Mutating a minibinder against a Pseudomonadota inclusion body protein

The target is an inclusion body protein from Pseudomonadota.

Target sequence: MSNIVNIEMVFDTQTILNKYPSPSQNSGQPTGIAHQDVYMVAESRFVTGGQASADLAVKAEVDDVIRWRALSLSSNVSQSVIVYKIQKFSGSQVTSIPVPTESRPWVPIPNQNADKVVDPLNYTAQQIPNYYLGCNVTDTGTENYQVWFYITEQVSGNQVKTLGYFYWDPVIQVS

Starting binder sequence: HSSDFDGYTEEELEQLYQIFKGRLQQGLKEAKKKKNKNLVKFLQKMLDFIKENRDNPQIVYSYQDIFRILMLLAGAS

Folding the sequences together gives this model.
């Protein structure tokens, strides 16, 4: 039985945008950012060091699963982050190549009756999307990797605009 | 918090703010006691963010994310 190590990468998107006001508009050539404006957080029982940092150390075994998810910690509520590539660039190969993955778990949602009152004893299952980059642990060691992401901002109406493409090069240590 | 109800009242928004402020302040106290500088900076940023957006109804979506982060930090124990 394998464990799933969920890593939440929390991006301070407004600070990033302030520091890099002319970011790349080319997803193949993202703008590199400094380490301090992204916070990597994992479940504390797996963390051996570097909680909330770019230098996260975790306890995991071969065949355990790692899942990276991203969210924005912005100074306004309209910004979002999508990570589109995670790749090793130096150090040990400790994971398989992370793959963008969307799961759509079925979640029971209580129905409303004819009077629009929620009936908690009656539900309809609905699919709720869940996006992450997933991989397996293949070895212990220290991997320097790049996280490629873009920041979006919600504009008026139903439109979301991509503001730029970036990369962040943190470290994962697996022991 | 899976509740994405439309139309939180001003009173409900204030109650949510006080709850999350209190939890973040407690987390911040614990992070300072453990001298984890990165975690202190992170929690302070989250606290500043909710203070800045206290009266913005859209903050409720951020509270969902903040709740998940706080659960991860607690180790689900």
């Amino acid at each position: 039985m394998s464990n799933i190590v969920n890593i939440e990468m929390v991006f301070d998107t407004q600070t990033i945008l302030n520091k890099y006001p002319s970011p790349s508009q080319n997803s193949g050539q993202p703008t590199g950012i400094a380490h301090q404006d992204v916070y990597m957080v994992a479940e504390s029982r797996f963390v051996t060091g570097g909680q909330a940092s770019a230098d996260l150390a975790v306890k995991a075994e071969v065949d355990d699963v790692i899942r990276w998810r991203a969210l924005s910690l912005s100074s306004n509520v309209s910004q979002s982050v999508i990570v589109y590539k995670i790749q090793k660039f130096s150090g040990s190969q400790v994971t398989s190549i992370p793959v963008p993955t969307e799961s759509r778990p079925w979640v029971p949602i209580p129905n409303q009756n004819a009077d629009k009152v929620v009936d908690p004893l009656n539900y309809t299952a609905q699919q709720i999307p869940n996006y992450y980059l997933g991989c397996n642990v293949t070895d212990t060691g220290t991997e320097n990797y790049q996280v490629w992401f873009y920041i979006t901002e919600q504009v008026s109406g139903n439109q979301v605009k991509t503001l730029g493409y970036f990369y962040w090069d943190p470290v994962i240590q697996v022991s | 918090h899976s509740s994405d109800f439309d139309g939180y009242t001003e009173e409900e928004l204030e109650q949510l703010y006080q709850i999350f402020k209190g939890r973040l302040q407690q987390g911040l106290k614990e992070a300072k006691k453990k001298k984890n500088k990165n975690l202190v900076k992170f929690l302070q940023k989250m606290l500043d963010f909710i203070k800045e957006n206290r009266d913005n109804p859209q903050i409720v979506y951020s509270y969902q994310d903040i709740f998940r982060i706080l659960m991860l930090l607690a180790g689900a124990s």

All structures and binding outcomes described here come from computation, and none has been measured.

The binder's L72M variant is predicted to bind the target better than the starting design. In helix 3, the original leucine rests against target E8, V41 and E43, while its backbone hydrogen-bonds to target S44. Methionine keeps all of this and also reaches target A42, so its longer, more flexible side chain probably follows the surface more closely. Elsewhere, binder S62 gains a hydrogen bond to the backbone of target S74, and binder D65 meets target S75. L72M is carried forward, and this mutant becomes the running best.

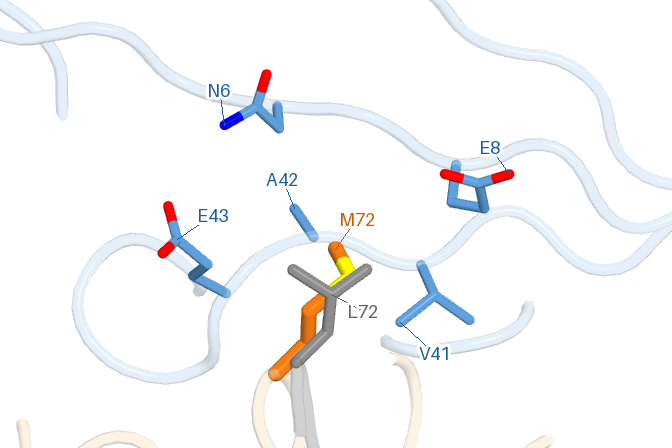
L72M is shown with the old side chain in gray, the new one in orange, and target N6, E8, V41, A42 and E43 in blue. The close-ups each come from a single predicted structure, whose polar contacts are dashed; the description keeps to bonds found in a majority of the models.

If N38L and K41V are tested together, the mutant is expected to come out level with the running best. Both positions lie in helix 2. Binder N38 touches target A52 and S53, whereas leucine touches only S53. Valine at 41 stays against target Y39 but cannot make the lysine's hydrogen bond to the backbone of target Q36. Among other small adjustments, binder K45 gains a hydrogen bond to target Y39. Either the lost contacts matter little or the gains offset them, and neither mutation is kept.

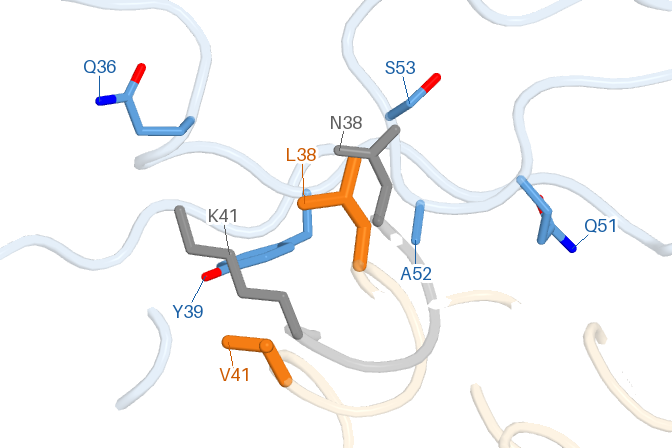
N38L and K41V are shown with target Q36, Y39, Q51, A52 and S53.

If you make F42H and S77H in this binder, predicted binding drops sharply. Binder F42, in helix 2, covers a hydrophobic patch made of target V10, Y39, V41 and A52, while S77, at the binder's tail, only grazes target S44 and R45. The mutant cannot be placed reliably on the target, so there are no new contacts to examine. A polar histidine on that greasy patch is the likelier cause, although the two mutations are not tested separately. Both are discarded.

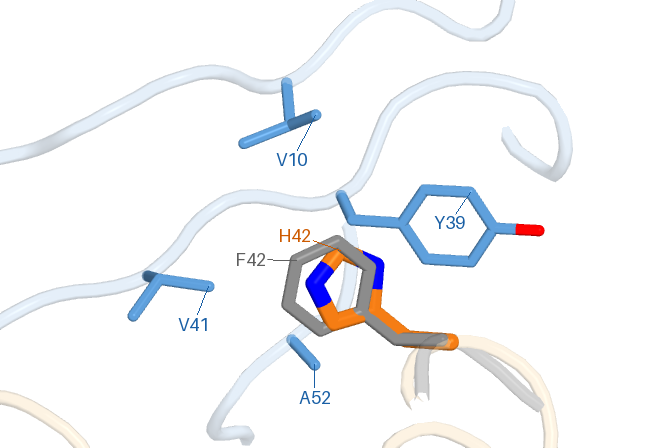
F42H is laid onto the earlier design's pose, with target V10, Y39, V41 and A52.

Consider K45W with R68H, a pair that leaves modelled binding about where it is. In helix 2, binder K45 forms a salt bridge with target D12 and lies against target L73. Tryptophan replaces the bridge with a hydrogen bond to D12, keeps the leucine contact and spreads onto target V10 and Y39. In helix 3, histidine at 68 still touches target E8 but loses the arginine's salt bridge to it. Broader packing may make up for the lost charge pairs, or each mutation may be nearly neutral alone. The running best is unchanged.

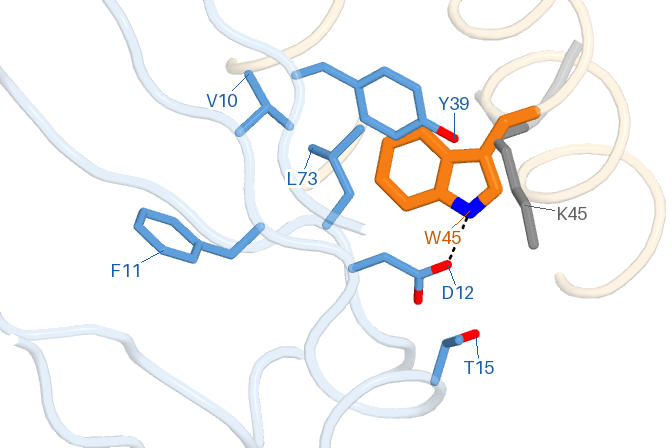
K45W is shown with target V10, F11, D12, T15, Y39 and L73.

When K45G is compared with the running best, the computed outcome is negative for binding. With no side chain, glycine loses the salt bridge to target D12 and almost all contact with target L73. Taken with the tryptophan mutant, this suggests that binder position 45 needs enough length to reach those residues, though not necessarily a charge. Glycine also tends to destabilize helices, which could add to the cost. The binder keeps K45.

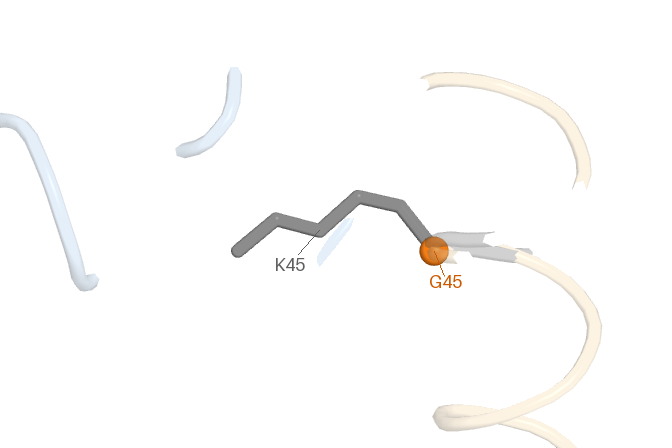
K45G is shown with the old binder laid onto the new pose and no target residue near enough to draw.

The M72A variant is predicted to bind the target worse than the running best. Alanine retains the backbone hydrogen bonds to target S44 and a contact with target E43, but it is too short to reach target E8, V41 and A42, and the binder shifts on the surface. The backbone bonds appear to need the support of a side chain that fills the space beside them. Methionine stays.

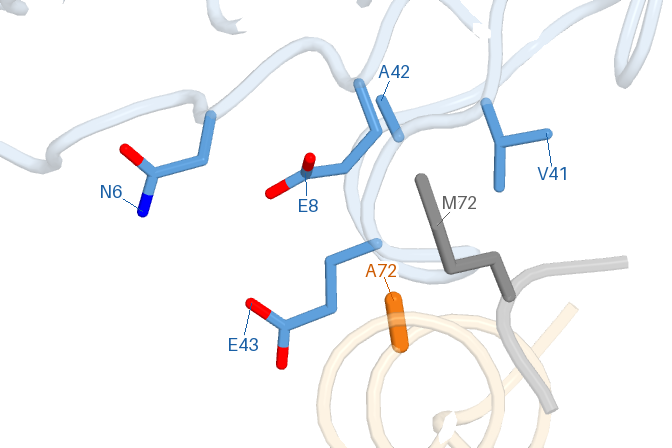
M72A is shown with target N6, E8, V41, A42 and E43.

If F42R and L73M are tested together, the mutant is expected to fall far behind the running best. Before the change, binder F42 covers the patch around target V10 and Y39, and binder L73, in helix 3, leans on target Q51 and hydrogen-bonds through its backbone to target S44. Afterward, no dependable arrangement of the complex emerges. Burying a charge on a hydrophobic patch is generally costly, and the similar result with histidine points toward position 42. A contribution from L73M cannot be excluded, and neither mutation is kept.

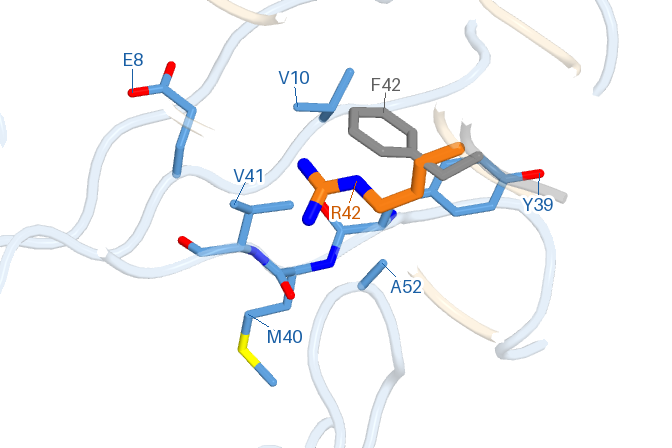
F42R is laid onto the earlier design's pose, with target E8, V10, Y39, M40, V41 and A52.

Consider R68Q, which has little effect on predicted binding. The arginine's salt bridge to target E8 disappears, and glutamine finds no lasting contact in its place. Salt bridges can be worth less than they look, because both charges give up favorable interactions with water in order to pair. There may also be compensation, as binder F49 gains contact with target L73 and V77, and binder N53 hydrogen-bonds to the backbone of target S75. The running best retains R68.

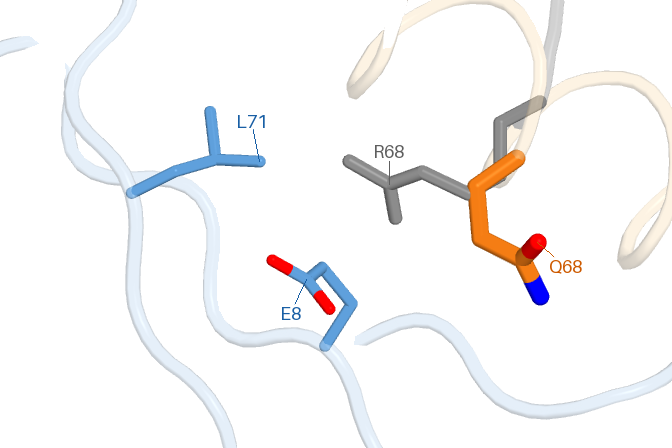
R68Q is shown with target E8 and L71.

For L39Q with M72E, the computed outcome against the running best is strongly negative for binding. In helix 2, binder L39 sits against target A52, while glutamine only brushes target Q51 and A52. Glutamate at 72 preserves the backbone bonds to target S44 but loses the methionine's packing and brings a negative charge close to target E8. Lost packing would agree with the alanine result, and repulsion could deepen the penalty, though L39Q may share the blame. Both mutations are dropped.

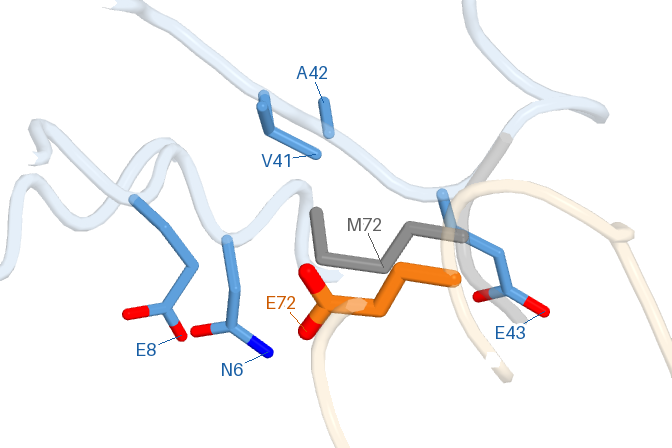
M72E is shown with target N6, E8, V41, A42 and E43.

The variant carrying N38H and I69L is predicted to bind about as well as the running best. Histidine at 38 touches target A52 and S53, just as asparagine does. In helix 3, leucine at 69 keeps the isoleucine's contact with target E8 and adds target V10, while binder S62 loses its bond to the backbone of target S74. Each new side chain does much the same job as the old one, which plausibly explains the tie. Neither is carried forward.

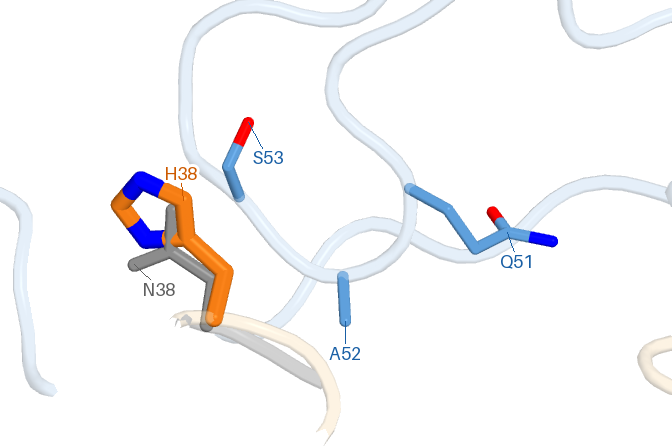
N38H is shown with target Q51, A52 and S53.

If L73S is tested in the binder, it is expected to finish behind the running best. The leucine lies against target Q51, and its backbone hydrogen-bonds to target S44. Serine makes only glancing contact with target V41, S44 and Q51. Notice that the backbone bond goes even though only the side chain is replaced, which suggests that the leucine's bulk helps seat this end of helix 3. The binder keeps L73.

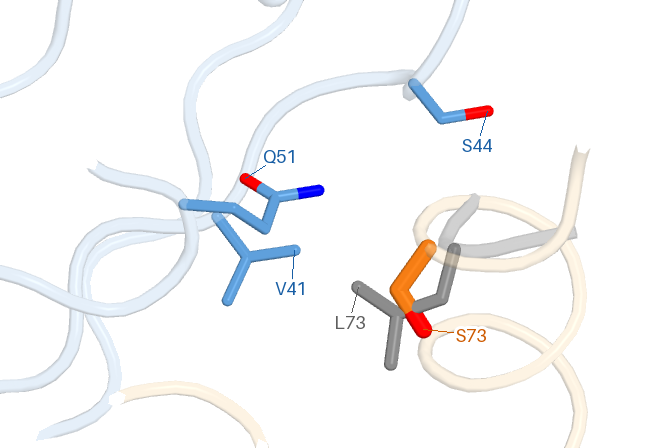
L73S is shown with target V41, S44 and Q51.

If you make K41R and F42L in this binder, predicted binding goes up. Arginine at 41 stays against target Y39 and hydrogen-bonds to it, replacing the lysine's bond to the backbone of target Q36. Leucine at 42 keeps target V10 and Y39 but gives up the phenylalanine's contacts with target V41 and A52. Farther along, binder M46 meets target L73, binder F49 meets target V77, and binder Y61 meets target N76. The binder S62 and D65 contacts that arrived with L72M are lost, so they seem dispensable.

A smaller side chain that is still hydrophobic may let the helices settle more favorably, or the arginine's new bond may drive the gain. Because the mutations come together, neither can be given the credit. Both are carried forward into the new running best.

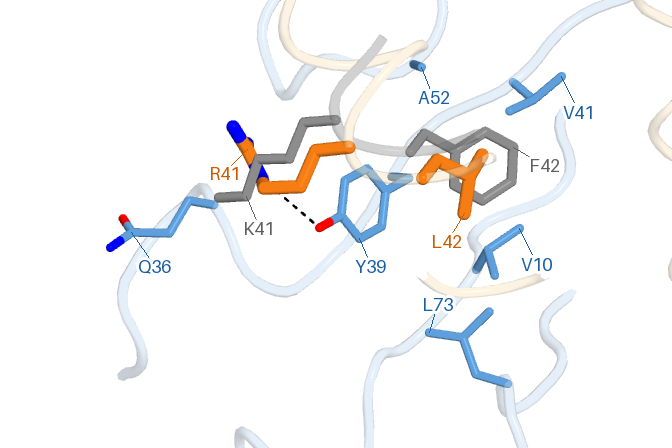
K41R and F42L are shown with target V10, Q36, Y39, V41, A52 and L73.

Consider I66M, which leaves modelled binding level with the running best. Position 66 is in the binder's helix 3, but neither isoleucine nor methionine makes a persistent contact with the target there. Exchanging one hydrophobic residue for another presumably changes little that the target encounters. The mutation is not kept.

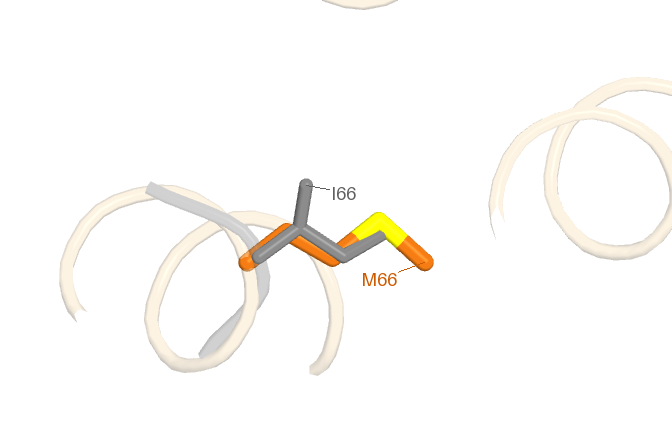
I66M is shown with no target residue near enough to draw.

With N38P set against the running best, the computed outcome is flat for binding. Proline touches target A52 and S53, as asparagine does. Proline often disrupts helices, but position 38 is near the start of the binder's helix 2, where its missing backbone hydrogen-bond donor probably matters less. Since leucine and histidine also appear here in level mutants, the position seems tolerant. The binder keeps N38.

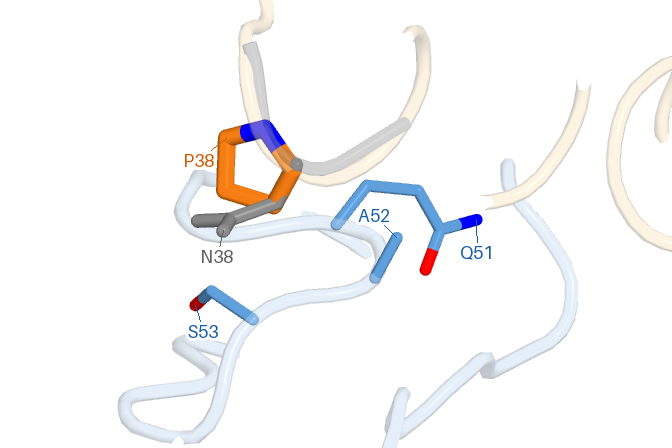
N38P is shown with target Q51, A52 and S53.

The S77Q variant is predicted to bind about as well as the running best. The binder's terminal serine only skims target R45, and glutamine makes no consistent contact. Binder D65 gains a hydrogen bond to target N76, with no evident benefit. The tail seems to contribute little, which fits the suspicion that F42H caused the earlier loss when paired with S77H. S77Q is not kept.

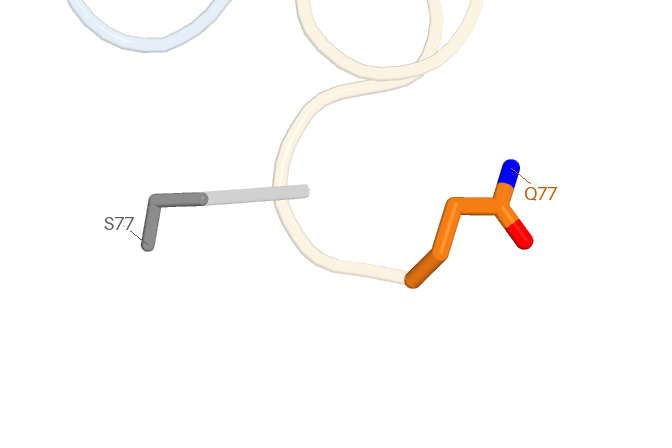
S77Q is shown with the old binder laid onto the new pose and no target residue near enough to draw.

The best design overall carries K41R, F42L and L72M. It is predicted to bind far better than the starting design, and its interface is modelled with confidence.

Final binder sequence: HSSDFDGYTEEELEQLYQIFKGRLQQGLKEAKKKKNKNLVRLLQKMLDFIKENRDNPQIVYSYQDIFRILMMLAGAS

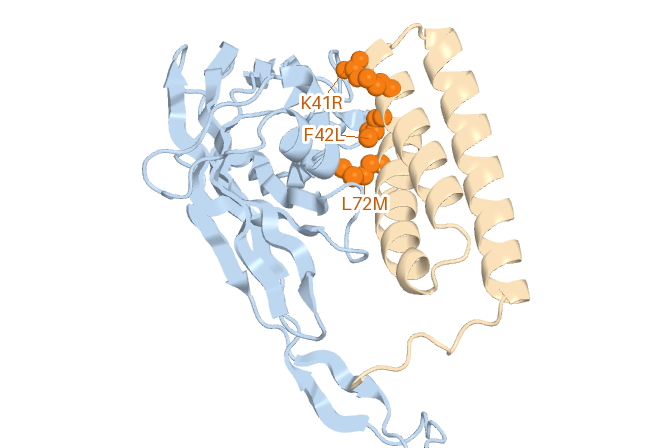
The whole final complex is shown with the target in pale blue, the binder in pale orange, and the side chains that differ from the start as orange spheres.

The predictions favor a binder that lays hydrophobic side chains from helices 2 and 3 across the target's strands and neighboring loops. At binder position 72 they favor a long, uncharged side chain beside target E8, V41, A42 and E43, with methionine ahead of leucine. A leucine at binder position 73 appears to support the backbone bonding to target S44. Binder position 42 does best as a hydrophobic residue over target V10 and Y39, and the best combination tried is leucine there with arginine at 41. Binder position 45 calls for a side chain that reaches target L73 and offers a polar partner to target D12, as lysine and tryptophan both do.

The predictions disfavor cutting binder positions 45, 72 or 73 down to small residues. On the less direct evidence of paired mutations, they also argue against polar or charged residues at binder position 42 and a negative charge next to target E8. Binder positions 38, 66, 68 and 77 each accept a single mutation with little predicted effect, so they are the places with the most apparent room to vary.